Designing a minibinder against a Burkholderiaceae DUF4279 protein

A tryptophan on a beta strand is the landmark of this site on the target, a DUF4279 domain-containing protein from Burkholderiaceae. The binder has 64 residues. Nothing here has been assayed: the structures and all effects on binding are computed predictions.

Target sequence: MSACSRTYVTLCIYGSDADAMNRMADEIKISPTRTSNRNGLLGWFFETKELDSVDVADHLDLLLRELEAYGVDMKKIKEMGCWYRTYCFWSSVSGNGGPALQPKQMAALASLDMELHFDLWFDPPEEE

Starting binder: GNPDPEDLSKYVPVNEDTLKEFLDLFKSPKVEIIRVLIIISKKGVKIYFEFFFKDGKTRKRFVI

Structure prediction before any mutation:
């Protein structure tokens, strides 16, 4: 099994137009955990950080269930001039391992046209 | 992690000129943490490696 010390996922929605981002936020209805403005690049983030699990599948289930519960239409988000991805943070207590996704989760992400980015952090393995 | 887009132009391609350095870093006692960013998209797969050195100042960045 992977030696995961911490993992979570983040739905990231970006835009360069504040009015479009406000309309997107009203449409999506999910409360963001964080927002940003970096030189006009606006970010809206929903992070699963509060879920106490080292299994990325649990974090993806949380995100996918939120999207389903609010009836989020990612195609409509794109039509508003926004773009999106899911970002998976994953850290190991060793020099190996990685997040594992279930087939149904991969299918759900594909149906949303959802890019998945993996940000993996490894300590060097102990000398063995 | 920082989910905002990062400047990926800082990453050096792994090729015949850089391969030995890249591989040596996985065995280097000077490296504290290895970060691996994998981007899987319709355009293909890109894998970005960032080696954090124990000195807290040095970073080496490679892309495949």

That tryptophan is Trp121. The binder's first strand pairs with it and its neighbours, making backbone hydrogen bonds to Phe118, Leu120 and Phe122, while the binder's N-terminal loop lies near Tyr14, Arg38 and Tyr87. Swaps are always in the binder, and three-letter names belong to the target unless I say otherwise.

The first candidate combines glutamate 32 to lysine, valine 36 to isoleucine, leucine 37 to tryptophan and serine 41 to aspartate. The valine pairs with Leu120 and touches Phe122, the serine meets Glu115, and the others make only glancing contact. Set against the starting design, its predicted binding is inferior, and the start remains the current lead. No reliable pose emerges, so no single swap can be blamed.

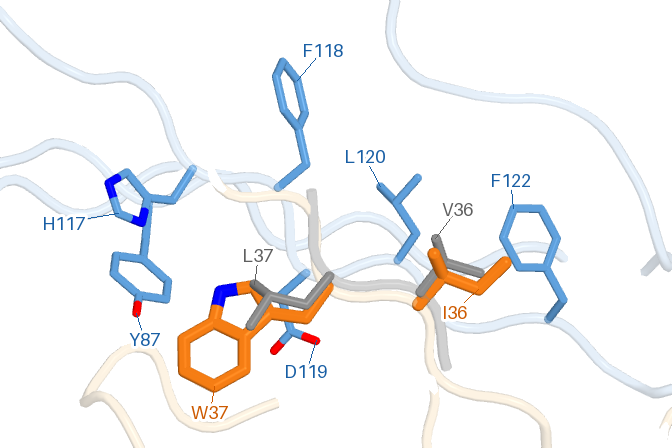
Valine 36 to isoleucine and leucine 37 to tryptophan near Phe118, Asp119, Leu120 and Phe122, with old side chains gray, new ones orange and target residues blue. Throughout, dashed lines are the polar contacts of just the one model drawn; the discussion ignores those that don't recur across predictions.

Next is arginine 35 to lysine, where the arginine forms a salt bridge with Asp119 and rests on Trp121. Compared with the current lead, this binder shows a predicted loss of affinity and is dropped. Its placement is uncertain. Lysine keeps the charge, so the flat guanidinium group probably matters, being able to lie against a ring while engaging a carboxylate.

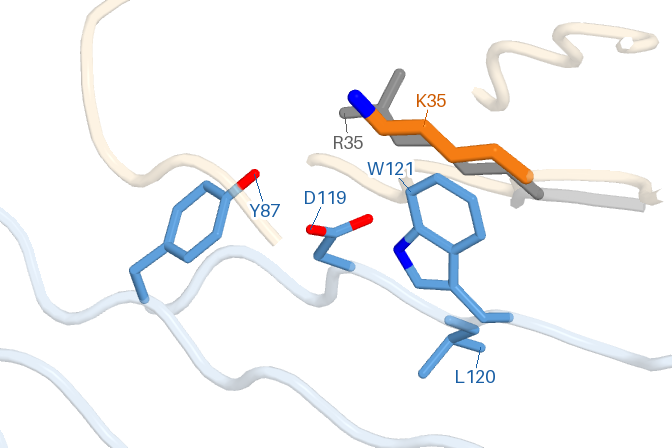
Arginine 35 to lysine beside Asp119 and Trp121.

Isoleucine 40 to proline replaces a strand residue that leans on Phe118. The swap helps modelled binding and gives a new lead. Proline sits against Glu115 and His117 instead, and its ring may steady the backbone where the strand ends.

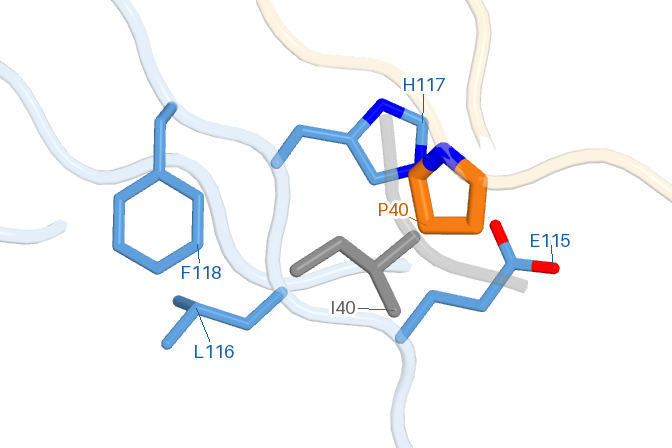
Isoleucine 40 to proline near Glu115, His117 and Phe118.

Asparagine 2 to phenylalanine comes with isoleucine 38 to tryptophan. The asparagine has a backbone hydrogen bond to Tyr87, and the isoleucine both pairs with and packs against Phe118. Predicted binding is far inferior to the current lead's, so neither is kept. The model cannot place this binder with confidence. Tryptophan may crowd the paired strands, though the phenylalanine could also be responsible.

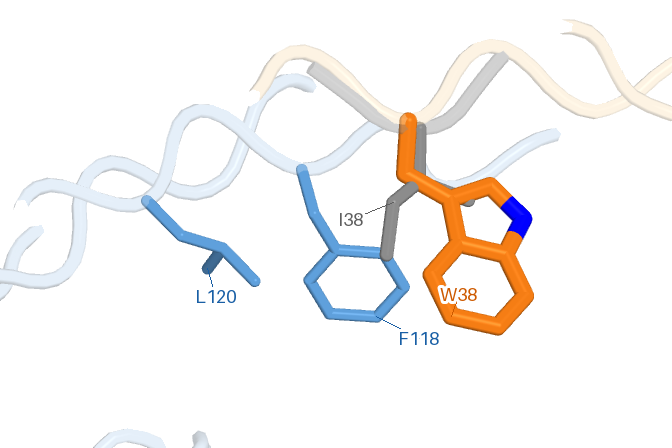
Isoleucine 38 to tryptophan beside Phe118 and Leu120.

Another candidate carries proline 29 to glutamine, leucine 37 to methionine, proline 40 to alanine and lysine 54 to leucine. In that order, the old residues graze Glu127, touch Asp119, rest on Glu115 and His117, and make no lasting contact. Computed affinity falls, and the set is discarded. Methionine still meets Asp119 and positions 29 and 54 hold nothing steadily, while alanine only brushes Glu115. That lost packing is a plausible cause.

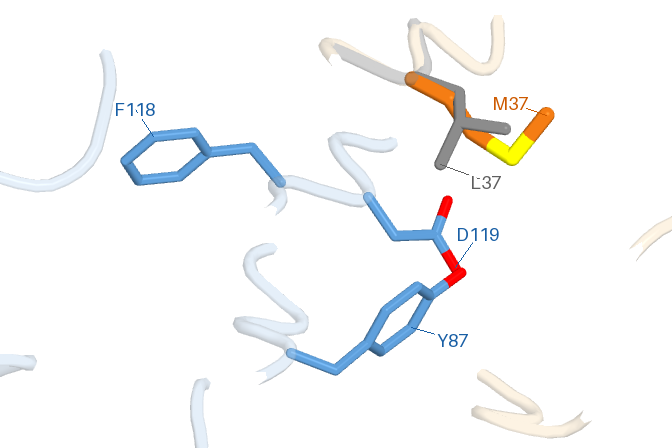
Leucine 37 to methionine near Tyr87, Phe118 and Asp119.

Glutamate 32 to proline and isoleucine 39 to lysine alter a light contact with Asp123 and Pro124 and packing against His117. Together they badly hurt predicted binding, and the lead stands. With no dependable pose, I can only suggest that proline distorts the start of the strand or that lysine suits His117 poorly.

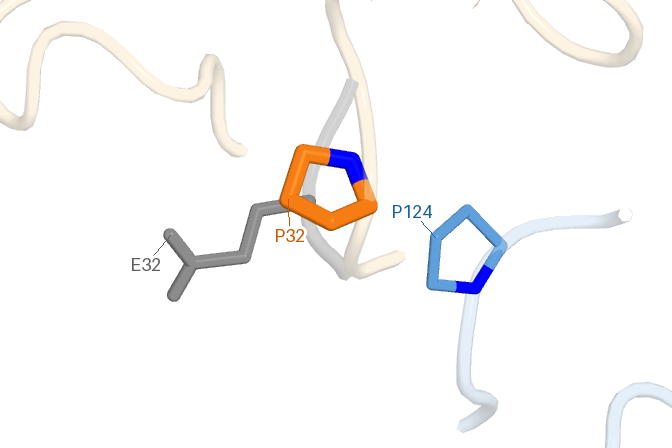
Glutamate 32 to proline near Pro124, with the variant laid onto the earlier design's pose.

Asparagine 2 to isoleucine, on its own, changes the residue whose backbone bonds to Tyr87. Modelled binding is about the same as the current lead's, and the swap is not adopted. The backbone bond moves to Arg38, while the binder's Pro3 loses its hold on Tyr14, Arg34 and Phe45. The loop seems to shift without net benefit.

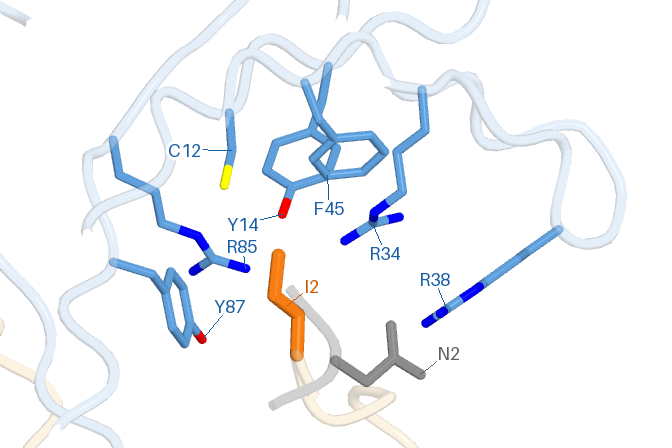
Asparagine 2 to isoleucine among Tyr14, Arg38, Phe45 and Tyr87.

Valine 36 to isoleucine now appears alone, at the residue that pairs with Leu120 and touches Phe122. The binder shows a predicted loss of affinity, so valine stays. Both contacts survive and so do not explain the result, but the space may be too tight for an extra carbon.

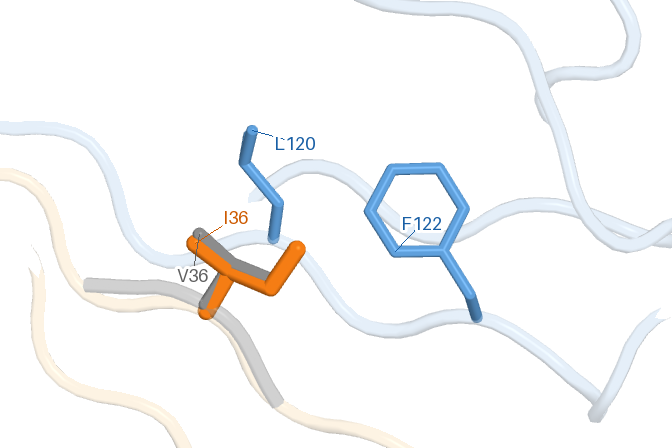
Valine 36 to isoleucine beside Leu120 and Phe122.

Glutamate 32 to lysine also gets a solo run, replacing a residue that skims Asp123 and Pro124. It helps computed binding and joins the lead. The contacts remain faint, so the likely reason is charge: this stretch of the target is acidic, and lysine would turn repulsion into attraction.

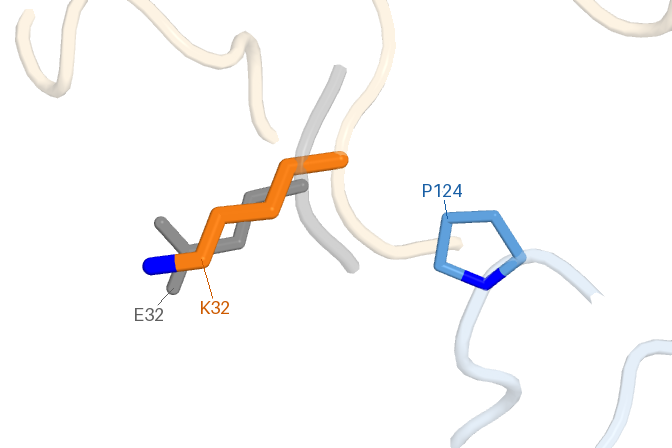
Glutamate 32 to lysine near Pro124.

With leucine 37 to arginine, the outgoing side chain lies against Asp119. Predicted binding is practically indistinguishable from the current lead's, and leucine is retained. Arginine touches Asp119 too but forms no salt bridge, perhaps because the binder's Arg35 already serves that carboxylate.

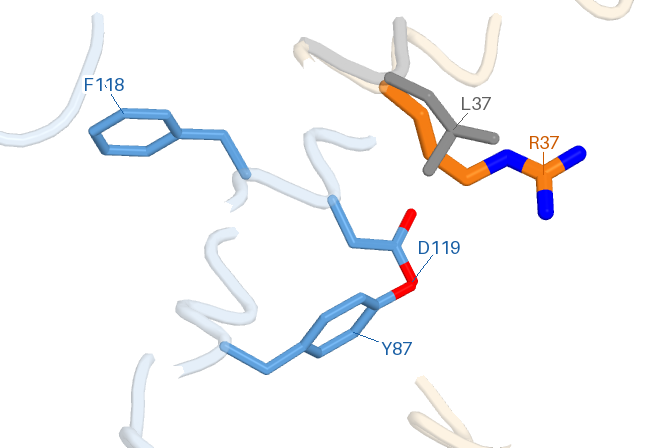
Leucine 37 to arginine near Tyr87, Phe118 and Asp119.

Isoleucine 33 to lysine and isoleucine 34 to histidine change a residue resting on Trp121 and one paired with the backbone of Phe122. The binder gains predicted affinity and becomes the current lead. Lysine keeps Trp121 and reaches Asp123, histidine adds packing against Phe122, and the binder's Lys32 now forms a salt bridge with Asp123. Extra positive charge and ring contact could both contribute.

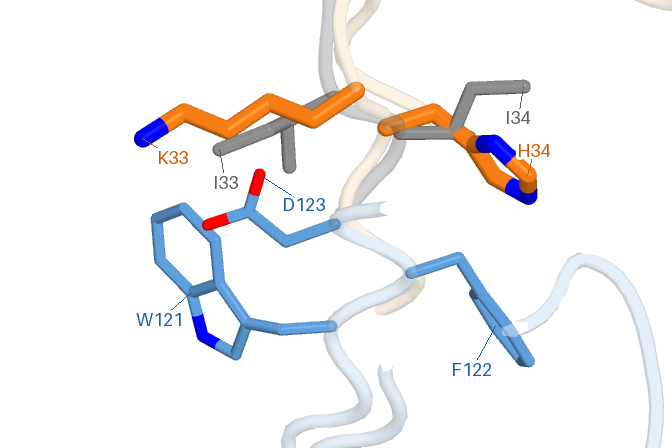
Isoleucine 33 to lysine and isoleucine 34 to histidine beside Trp121, Phe122 and Asp123.

Lysine 32 to glutamate reverses an earlier swap. By now the lysine bridges to Asp123, hydrogen bonds to the Pro124 backbone and touches Glu126. The reversal hurts modelled binding and is rejected. Glutamate merely brushes Asp123 and Pro124, which supports the charge explanation.

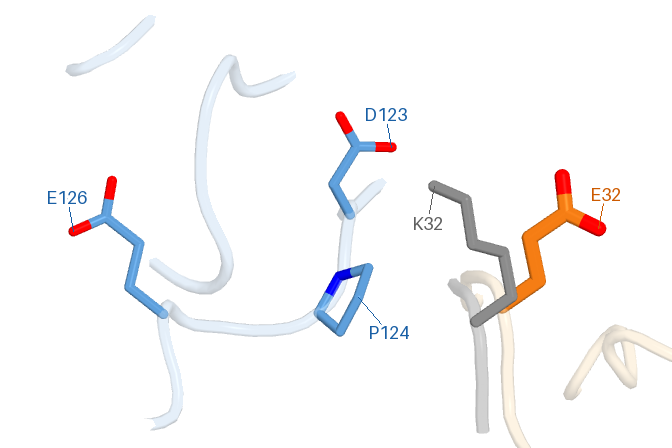
Lysine 32 to glutamate near Asp123, Pro124 and Glu126.

The next candidate has asparagine 2 to leucine, aspartate 4 to tyrosine, isoleucine 38 to leucine and proline 40 to lysine. The loop residues now only graze Arg38, with the asparagine also near Tyr87, while the strand residues hold Phe118, Glu115 and His117. Its predicted binding is inferior, and the lead is unchanged. Yet tyrosine finds Tyr14, leucine 38 adds Leu120 and lysine bridges to Glu115. Losing proline and its His117 contact may outweigh these gains, though nothing isolates that.

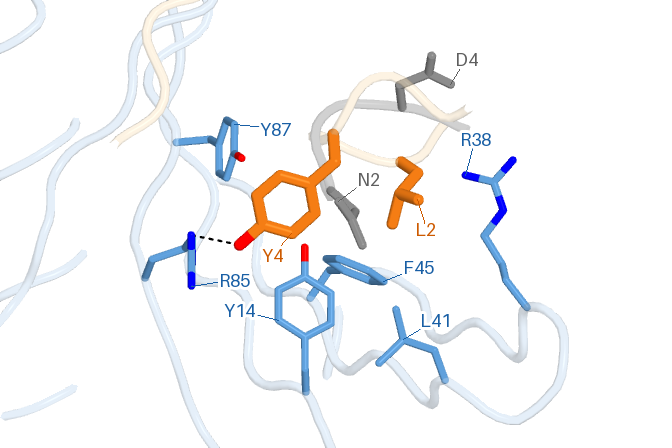
Aspartate 4 to tyrosine and asparagine 2 to leucine near Tyr14, Arg38 and Tyr87.

Asparagine 2 to isoleucine returns alongside proline 3 to aspartate, aspartate 4 to glutamine and lysine 54 to arginine. The proline rests on Tyr87, its neighbours hardly reach the target, and the lysine has no steady partner. Computed affinity rises, and all four enter the lead. Isoleucine settles among Thr10, Cys12, Phe45 and Tyr87, with a backbone bond to Tyr14. Aspartate forms salt bridges with Arg34 and Arg38, glutamine touches Arg38, and the new arginine bridges to Glu126. Since isoleucine alone made little difference earlier, it may need these neighbours to position it.

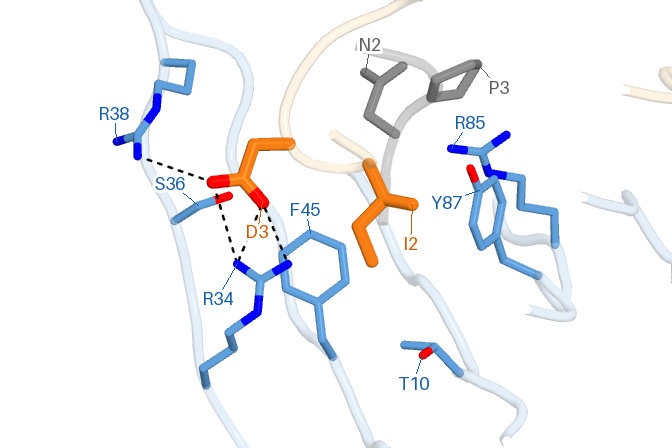
Asparagine 2 to isoleucine and proline 3 to aspartate among Thr10, Arg34, Arg38, Phe45 and Tyr87.

Isoleucine 2 to leucine is then combined with lysine 33 to leucine, leucine 37 to histidine and proline 40 to glutamate. These positions touch, respectively, the patch around Phe45, Trp121 and Asp123, Asp119, and Glu115 and His117. The set severely hurts predicted binding and is not kept. Leucine 2 misses Cys12, histidine leaves Asp119 and glutamate scarcely touches the target, although the binder's Ile39 gains packing on His117. Removing a positive charge near Asp123 and adding a negative one near Glu115 probably compounds the thinner packing.

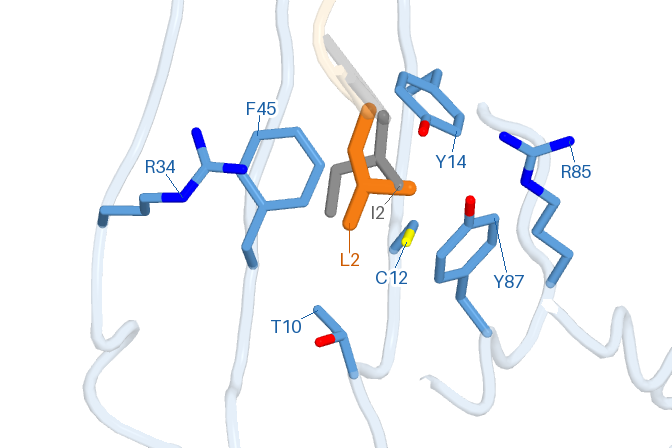
Isoleucine 2 to leucine among Thr10, Cys12, Phe45 and Tyr87.

Aspartate 3 to serine and isoleucine 39 to histidine replace the partner of Arg34 and Arg38 and a residue now just skimming His117. Against the current lead, modelled binding is inferior, so both are dropped. Histidine hydrogen bonds to Tyr87 and meets His117, and serine touches Phe45. However, the salt bridges vanish and the binder's Ile2 loses Thr10, Cys12 and Tyr14, suggesting that aspartate anchors the loop.

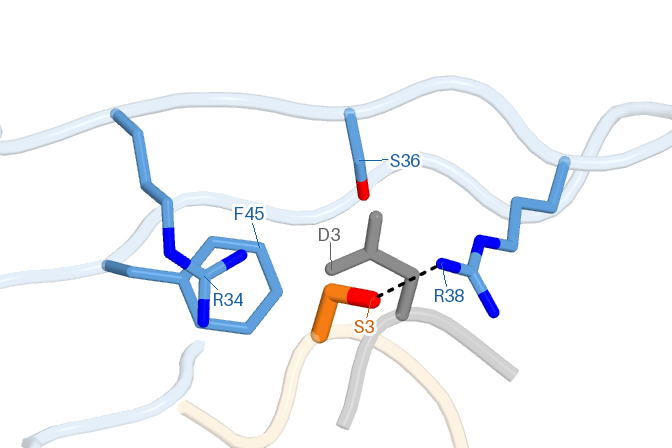
Aspartate 3 to serine near Arg34, Ser36, Arg38 and Phe45.

Aspartate 3 to proline and histidine 34 to isoleucine restore starting residues at the contacts with the arginine pair and Phe122. This binder shows a large predicted loss of affinity, and the lead holds. Proline touches only Tyr87, and the binder's Ile2 loses its Tyr14 bond. Isoleucine 34 keeps the backbone pairing but packs on Pro124 instead, and the Asp123 salt bridge passes from the binder's Lys32 to its Lys33. Both ends of the interface appear to loosen.

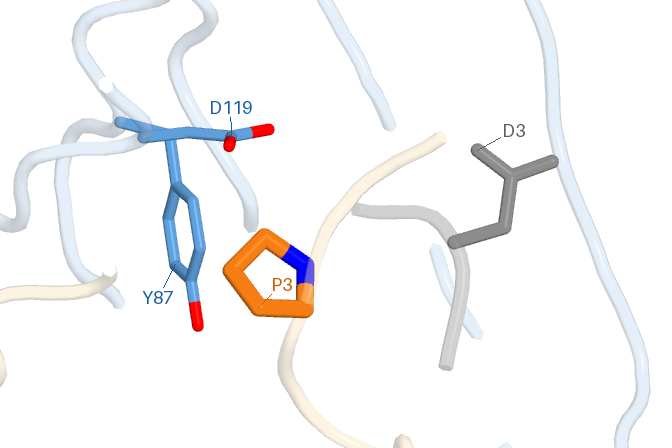
Aspartate 3 to proline with Tyr87 and Asp119, the old binder laid onto the new pose.

Another candidate brings histidine 34 to valine, valine 36 to isoleucine, leucine 37 to threonine and phenylalanine 52 to isoleucine. The old side chains cover Phe122, Leu120, Asp119 and Trp121. The swaps greatly hurt computed binding and are discarded. Backbone pairing persists, as does the Trp121 contact, but position 34 stops packing on Phe122, position 36 stops packing on Leu120, and threonine makes little contact. The binder's Lys32 again yields Asp123 to its Lys33, hinting that histidine helps position this end.

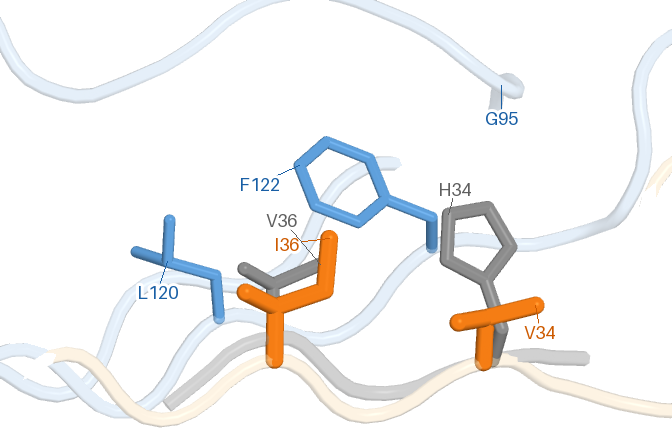
Valine 36 to isoleucine and histidine 34 to valine near Gly95, Leu120 and Phe122.

Isoleucine 2 to histidine changes the residue nestled among Thr10, Cys12, Phe45 and Tyr87. Predicted binding is inferior to the current lead's, so isoleucine stays. Histidine keeps the Tyr14 backbone bond and Tyr87 and touches Asp119, but leaves the rest of the patch, which probably prefers a nonpolar side chain.

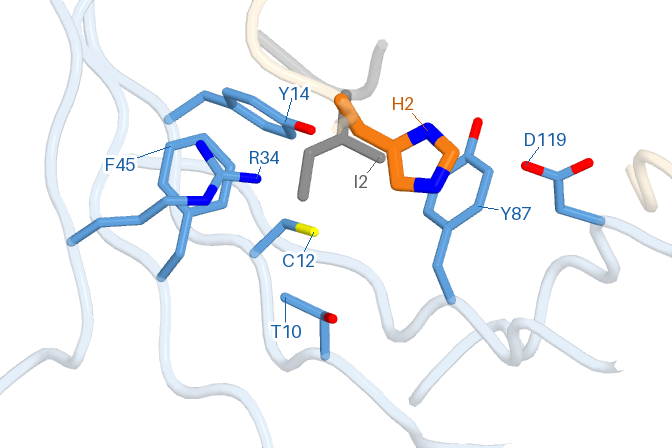
Isoleucine 2 to histidine near Thr10, Cys12, Tyr14, Phe45, Tyr87 and Asp119.

The best design overall is therefore the lead carrying Ile2, Asp3, Gln4, Lys32, Lys33, His34, Pro40 and Arg54. It is predicted to bind far better than the start, with a confidently modelled interface.

Final binder: GIDQPEDLSKYVPVNEDTLKEFLDLFKSPKVKKHRVLIIPSKKGVKIYFEFFFRDGKTRKRFVI

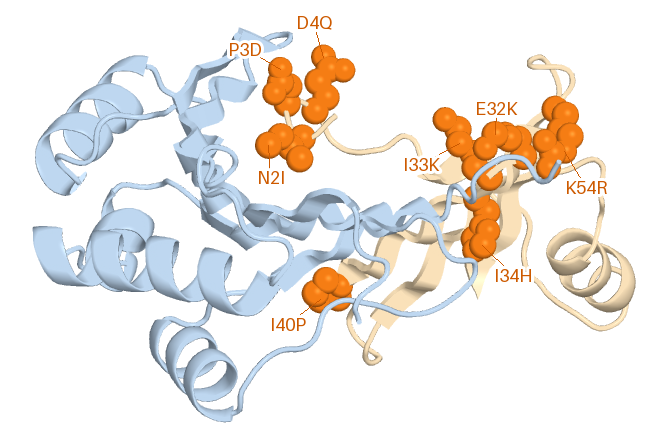
The final complex, with the target pale blue, the binder pale orange and side chains that differ from the start shown as orange spheres.

The predictions favor a binder strand that pairs with Phe118, Leu120 and Phe122 through positions 38, 36 and 34. Along it they prefer a compact valine at 36, arginine at 35 for Asp119 and Trp121, proline at 40, and lysine at 32 facing the acidic Asp123 and Glu126. The binder's Lys33, His34 and Arg54 appear to reinforce that end, though they were only tested in groups, and its Ile38 and Phe52 pack on Phe118 and Trp121. In the loop, the predictions favor isoleucine at 2 for the patch around Phe45, together with aspartate at 3 for Arg34 and Arg38. Position 37 accepts leucine or arginine about equally. They argue against lysine at 35, isoleucine at 36, glutamate at 32 and histidine at 2, and, less certainly, against tryptophan in the paired strand or giving up the binder's Asp3, His34 or Pro40.